The target is a MerR family transcriptional regulator from Bacillota.

Target sequence: MVTISEIAEKLGITTPTLRYYEKLGIIKNIERSTNGIRNYSEKDVNWLQFLLRLKKMKMPLAQIIRYAELRYQGDKTIGERRRILFLQKEHLLSQISELRDSLDYLEQKIQIYNAMEDSQPAHGAELSISKE

Starting nanobody, numbered sequentially rather than by an antibody scheme: QVQLVQSGGGLVQAGGSLRLSCAASVRLSSFLSMGWYRQAPGKQRELVADIFLSGGTNYADSGKGRFTISRDNAKNTVYLQMNRLKPEDTAVYYCHAVEKGGGFKEAWGQGTQVTVSS

The predicted pose of the binder on its target:
Amino acid sequence: MVTISEIAEKLGITTPTLRYYEKLGIIKNIERSTNGIRNYSEKDVNWLQFLLRLKKMKMPLAQIIRYAELRYQGDKTIGERRRILFLQKEHLLSQISELRDSLDYLEQKIQIYNAMEDSQPAHGAELSISKE
Amino acid sequence: QVQLVQSGGGLVQAGGSLRLSCAASVRLSSFLSMGWYRQAPGKQRELVADIFLSGGTNYADSGKGRFTISRDNAKNTVYLQMNRLKPEDTAVYYCHAVEKGGGFKEAWGQGTQVTVSS
């Protein structure tokens, strides 16, 4: 069991952020000490770590809230939760493809400038990518 | 607003085949997934089949081995081929899509009746 301050420091997030997640229903059923301080179980910490990975992947907040709601319903929702993660996987694959295309274009542009730097004075090559 | 226009469906005898079509108002590359759900009277709407942006497919057990989902990107259309139809397949079939990008907004077709007589 760890306090809200301890888990915030461990995860690199703020205590107001953790309170916000509780308000949204993303994390539920947090134990309280006799002093009223929130105590997070190991299960709570593991869930928060997973949640933060989803946020880093840019999963939409509405999908994170839906995923959390299903999680607290237990194992009967495993299929629905898997589908949400599969949709996020498809989104990441699309973003990777776009980044690869951008990198390939940039590399071609760099090769054009390499060729120009090595070529004879005052001569440009006729290129498929515009001279900028 | 994305629009999904369904065609196909109707009445068929048990053992027969039908092909459902769903044409999108935008390129299919705009979606993370497309597919069909169905709803029989007195039952909840259930997934039938999905096709994902990457080309992967997913089938509910009820239609596995009998149903095939495919797409034609040039026509912005997804197809559900339903073979060896059973009376239990009788339902309203809804085309469904999840938009790529912010929020993963969902779009639904108007629904088409499939009736399988014994």

All structures and effects on binding described here are computed predictions, not measurements.

## Mutant 1: S33L

S33, in the binder's CDR1, hydrogen bonds to target R83. Compared with the parent sequence, here the starting nanobody, the binder carrying S33L shows a predicted loss of affinity.

The leucine rests against target L87, and binder Y37 picks up a hydrogen bond to R83, but binder F52 loses its own contact with L87. A larger side chain here probably crowds its neighbors. The substitution is dropped.

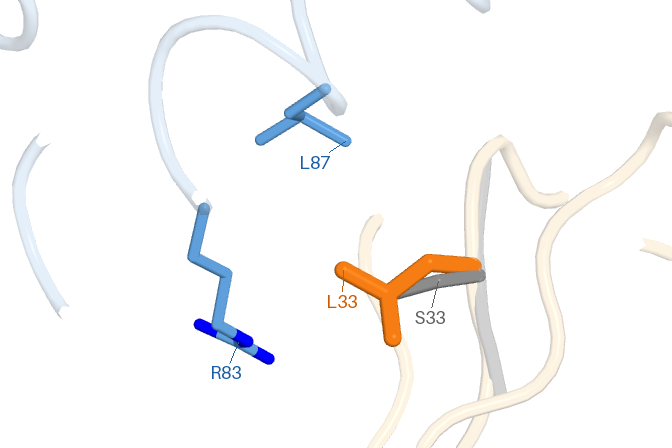
S33L is shown with target R83 and L87, with the old side chain in gray, the new one in orange and target residues in blue. Dashes in these pictures mark polar contacts in a single prediction; the description keeps to bonds found in a majority of the models.

## Mutant 2: F52H

F52, in CDR2, lies against target F86, L87 and E90. Replacing it with histidine is predicted to be strongly destabilizing for binding.

No reliable bound arrangement emerges. Histidine keeps a flat ring but is smaller and more polar, which likely suits the hydrophobic F86 and L87 poorly. The parent sequence keeps F52.

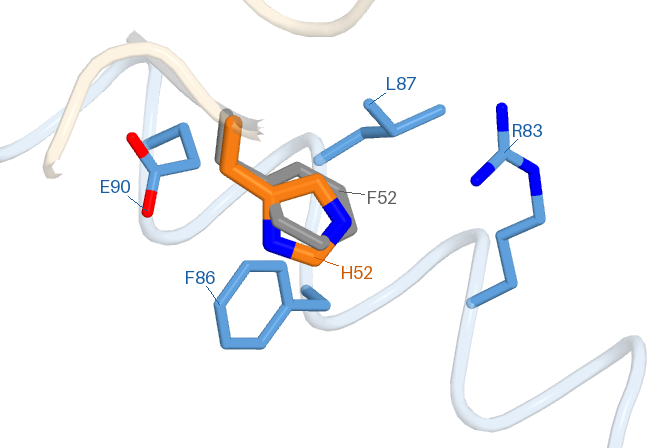
F52H is shown with target R83, F86, L87 and E90.

## Mutant 3: L32Y, S33R, L53Y and G101M

In the binder, L32 contacts target L87, E90 and H91, and S33 bonds to R83. L53 bonds to E90 through its backbone, while G101 grazes H91. Together, the four substitutions greatly weaken predicted binding.

The complex cannot be modelled with confidence. Every replacement adds bulk, and R33 would bring a positive charge near target R83. Crowding and repulsion are both plausible, but no single substitution can be blamed, and none is kept.

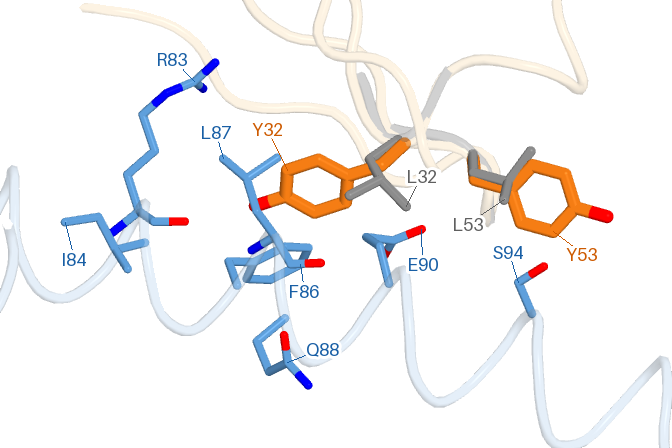
L32Y and L53Y are laid onto the parent's pose, near target L87, E90 and S94.

## Mutant 4: F104L

F104, in CDR3, reaches across target P60, Q63, L87 and H91. When it becomes leucine, predicted binding is sharply diminished.

The mutant has no dependable pose. Leucine is also hydrophobic, so the result suggests that this site needs the breadth or flat face of the ring as well. F104 stays.

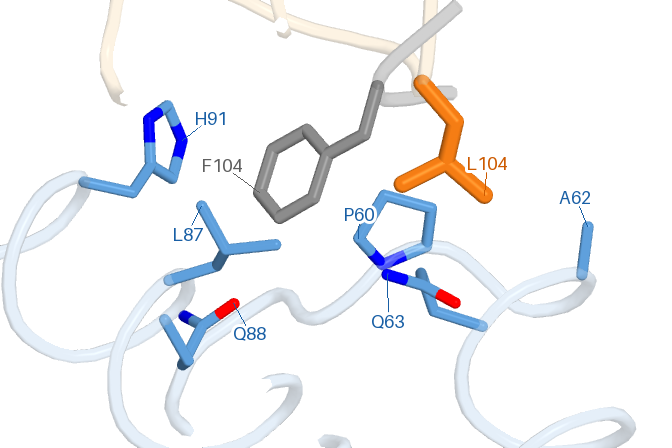
F104L is shown with target P60, Q63, L87 and H91.

## Mutant 5: L32M, S33A, D50T and F104V

Binder L32 and F104 both touch target L87 and H91. S33 hydrogen bonds to target R83, and D50, in CDR2, forms a salt bridge with the same arginine. In silico, this set looks like a major downgrade.

Its placement on the target is uncertain. It removes two polar partners of R83 along with the ring at 104. Given F104L, losing the ring might be enough, although the effects cannot be separated. The set is discarded.

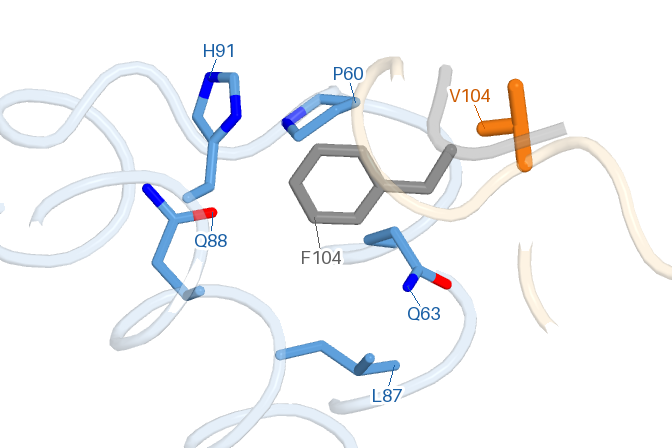
F104V is shown with target P60, Q63, L87 and H91.

## Mutant 6: F104N

This mutant changes only binder F104, the ring lying against target P60, Q63, L87 and H91. Relative to the parent sequence, F104N is predicted to bind far worse.

No convincing complex forms in the model. An amide could in principle hydrogen bond to Q63 or H91, but it offers little nonpolar surface. Like leucine, asparagine probably covers too little of this patch, and it is not adopted.

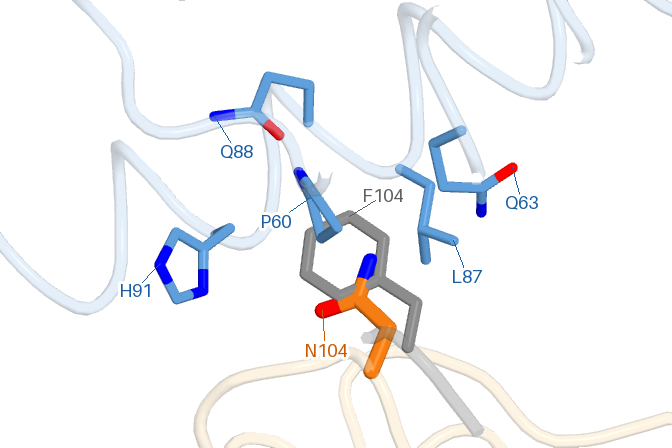
F104N is shown with target P60, Q63, L87 and H91.

## Mutant 7: L53H

L53, in CDR2, uses its backbone to hydrogen bond to target E90. Against the parent sequence, the binder carrying L53H shows lower predicted affinity.

The backbone bond survives, as it needs no particular side chain. Elsewhere, binder D50 packs against target R83, while binder K100 loses its hydrogen bond to target S94 and its salt bridge to target E98. These shifts do not clearly explain the decline. L53 is retained.

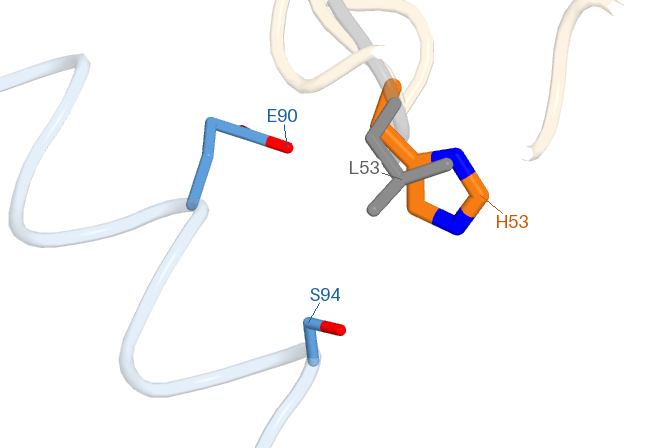
L53H is shown with target E90 and S94.

## Mutant 8: S33G

Glycine removes the side chain with which binder S33 hydrogen bonds to target R83. The substitution is computed to be stabilizing for binding.

G33 only brushes target L87, but the binder's framework now engages R83: Y37 hydrogen bonds to it, and both Y37 and L47 pack against it. Binder K100 gives up its bonds to target S94 and E98, so these appear dispensable.

The likely benefit is space for R83 to settle against the framework. S33L also gains the Y37 bond, so that bond alone is not enough, and leucine's bulk may offset it. The S33G mutant becomes the parent sequence.

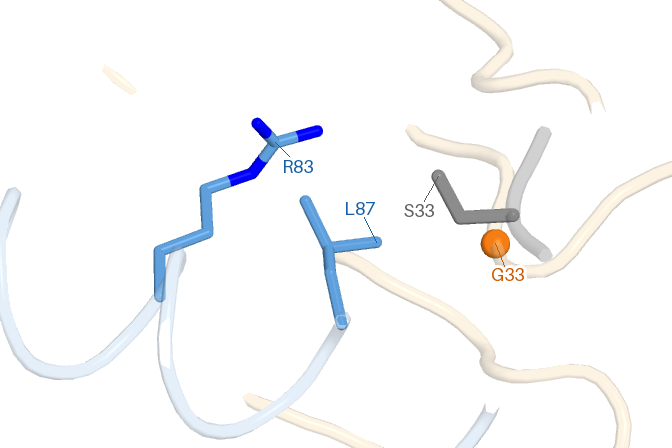
S33G is shown with target R83 and L87.

## Mutant 9: E106S

E106, in CDR3, has no consistent contact with the target. Changing it to serine leaves predicted binding about as it is.

S106 makes no lasting contact either. Removing a negative charge probably matters little where the side chain has no partner across the interface. The parent sequence is unchanged.

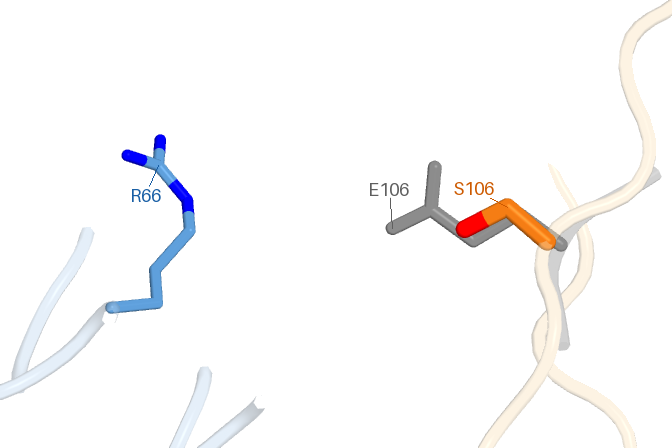
E106S is shown with target R66.

## Mutant 10: K100Q

In the current parent sequence, K100 of CDR3 makes only glancing contact with target S94. With glutamine in its place, predicted binding is essentially unaffected.

Q100 does form a hydrogen bond to S94. Such a bond may yield little because both groups could otherwise bond to water. The substitution is not carried forward from this mutant.

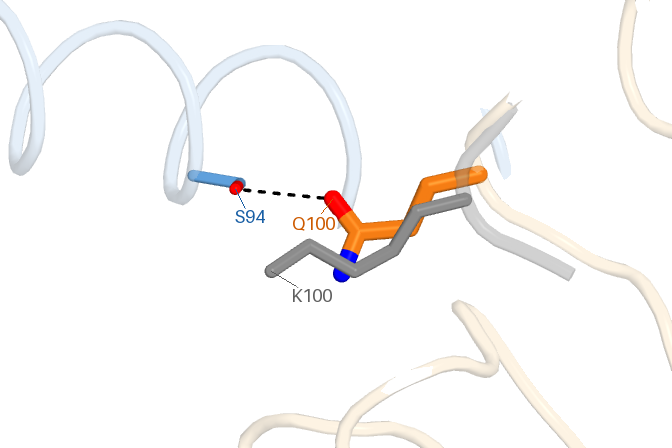
K100Q is shown with target S94.

## Mutant 11: F52W

Here a larger ring replaces binder F52, which sits on target F86, L87 and E90. In the model, F52W looks like a large step down in binding.

W52 touches the same three residues, and binder K100 regains its salt bridge to target E98. However, binder Y37 and L47 lose their contacts with R83. The bigger ring may shift the binder enough to pull the framework away. With histidine also disfavored, this site seems to need both the size and the nonpolar character of phenylalanine, which stays.

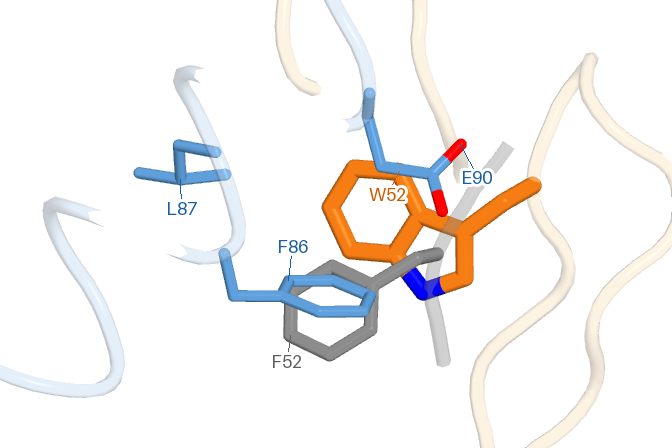
F52W is shown with target F86, L87 and E90.

## Mutant 12: L32I, F52W, S54K and F104A

Binder L32 now contacts target E90 and H91, while F52 and F104 flank target L87. S54, in CDR2, bonds to E90 through both backbone and side chain. The combined mutant is predicted to be far worse than the parent sequence.

No trustworthy pose is found. Lysine might pair with E90, but it arrives alongside F52W, already unfavorable alone, and the loss of the F104 ring. The mutant is set aside and says little about I32 or K54 individually.

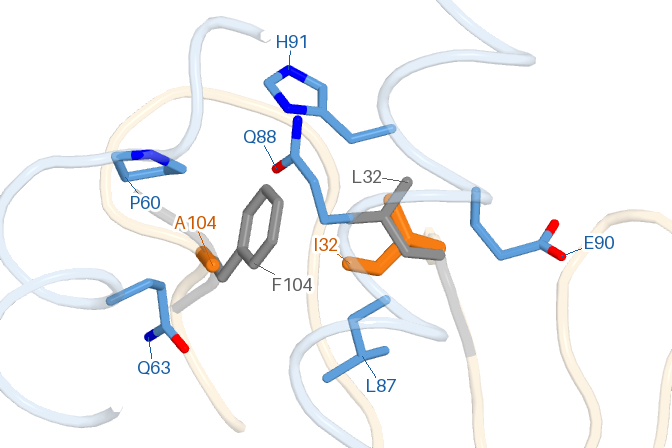
F104A and L32I are laid onto the parent's pose, near target P60, Q63, L87, E90 and H91.

## Mutant 13: D50S, F52S, H96G and G103L

Binder D50 holds target R83 by packing and a salt bridge, and H96, in CDR3, hydrogen bonds to it. F52 covers target F86, L87 and E90, while G103 skims P60 and Q63. The binder carrying all four substitutions shows a steep loss of predicted affinity.

The model cannot place it reliably. Stripping two partners from R83 and a ring from the hydrophobic patch probably undermines both sites, though each substitution's share is unknown. None is retained.

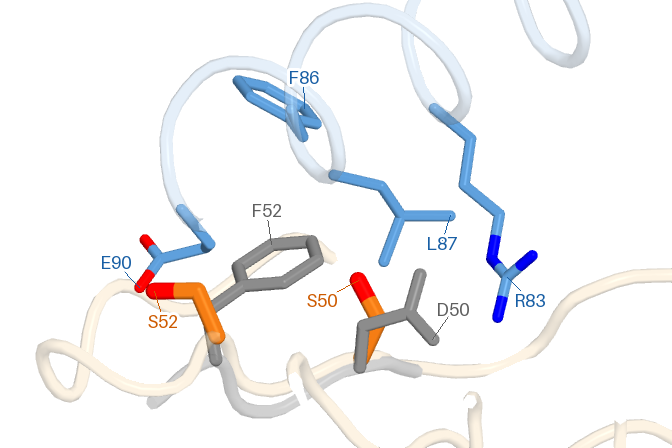
F52S and D50S are laid onto the parent's pose, near target R83, F86, L87 and E90.

## Mutant 14: L32A, N58L, F104L and E106W

Binder N58, in CDR2, hydrogen bonds to target R82 and lies against F86. L32 and F104 both contact target H91, whereas E106 has no regular partner. This combination is predicted to be heavily destabilizing for binding.

The bound geometry is unresolved. F104L has a similar effect alone in the starting nanobody and could account for the result, leaving the other three substitutions hard to judge. The parent sequence stands.

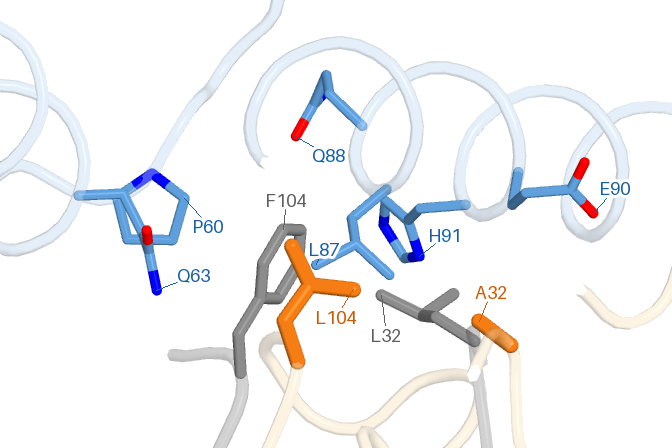
F104L and L32A are shown with target P60, Q63, L87, E90 and H91.

## Mutant 15: S54A

Binder S54 makes both backbone and side-chain hydrogen bonds to target E90. Changing it to alanine weakens predicted binding.

A54 keeps only the backbone bond. Because the substitution removes just a hydroxyl group, it suggests that this donor to the charged carboxylate makes a real contribution. S54 is kept.

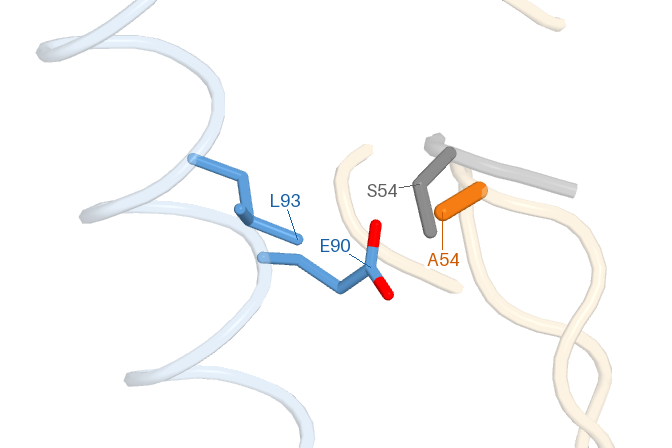
S54A is shown with target E90 and L93.

## Mutant 16: D50K

Binder D50 packs against target R83 and pairs with its positive charge. With lysine here, predicted binding is severely diminished.

No credible pose remains. The substitution removes the salt bridge and puts a longer, positive side chain beside the arginine, so repulsion and crowding are likely causes. The parent sequence keeps D50.

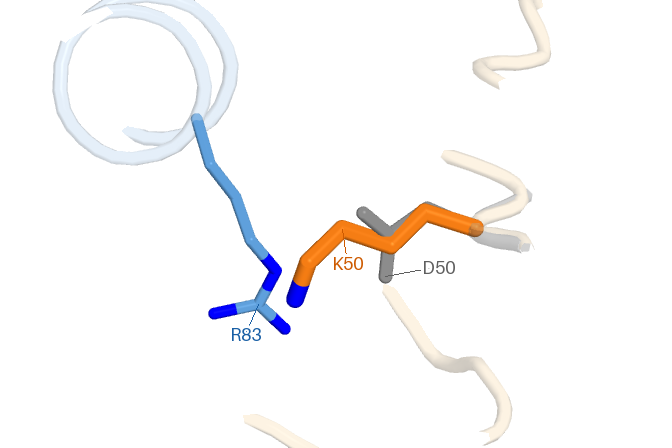
D50K is laid onto the parent's pose, beside target R83.

## Mutant 17: G56A, N58W, K100Q and E106S

In CDR2, G56 has no stable target contact, while N58 bonds to target R82 and touches F86. In CDR3, K100 grazes target S94, and E106 has no consistent partner. In silico, these substitutions together look like an upgrade.

A56 now packs against F86, and W58 lies against R82, trading a hydrogen bond for the kind of contact that aromatic rings often make with arginine. Q100 bonds to S94, and S106 remains unengaged. Binder L32 regains contact with target L87 as F104 loses it.

K100Q and E106S are each about neutral alone, which points toward the CDR2 pair, although neither of those is tested separately and the four may cooperate. All four are carried forward.

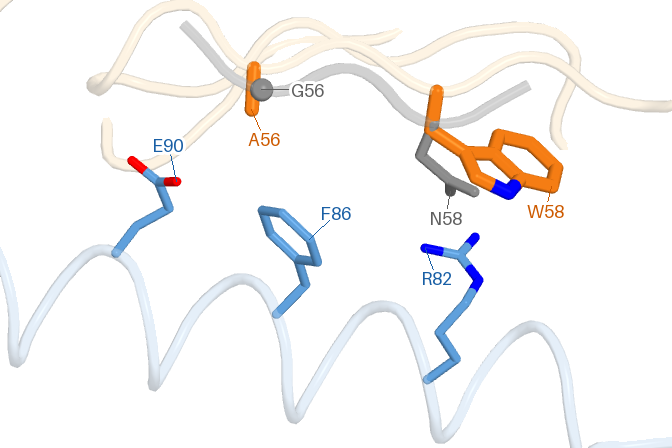
N58W and G56A are shown with target R82, F86 and E90.

## What the predictions favor

The best design combines S33G, G56A, N58W, K100Q and E106S. Its interface is modelled with confidence, and it is predicted to bind far better than the starting nanobody.

Final sequence: QVQLVQSGGGLVQAGGSLRLSCAASVRLSSFLGMGWYRQAPGKQRELVADIFLSGATWYADSGKGRFTISRDNAKNTVYLQMNRLKPEDTAVYYCHAVEQGGGFKSAWGQGTQVTVSS

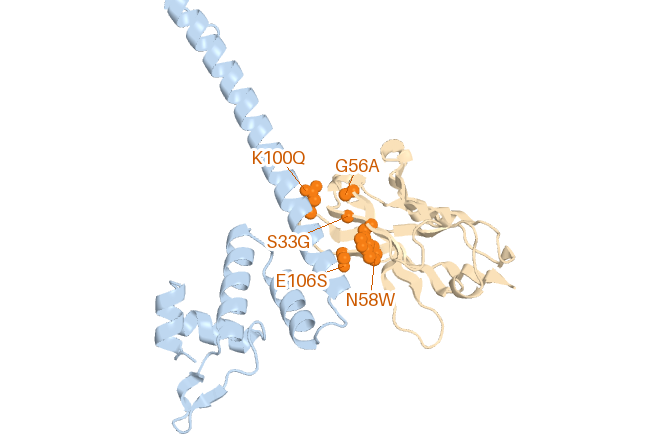
The final complex is shown with the target in pale blue, the binder in pale orange and the side chains that differ from the start as orange spheres.

The predictions favor a binder that grips the target's helical surface from R82 to S94 and reaches across to P60 and Q63. Target R83 is best served by an acidic side chain at binder position 50, supported by Y37, L47 and H96, with glycine at 33 apparently leaving it room. Target E90 favors hydrogen bond donors: the backbone of binder residues 53 and 54 and the hydroxyl of S54.

Phenylalanine is preferred at binder position 52, against target F86 and L87, and at 104, against target P60, Q63 and H91. Binder L32 and V98 add nonpolar cover for L87. Alanine at 56 and tryptophan at 58 are favored as part of a group, extending the packing over target F86 and R82. Binder positions 100 and 106 tolerate the polar replacements tried.

The predictions argue against bulk at binder position 33, a positive charge at 50, a larger or more polar ring at 52, histidine at 53, and removing either the hydroxyl at 54 or the ring at 104.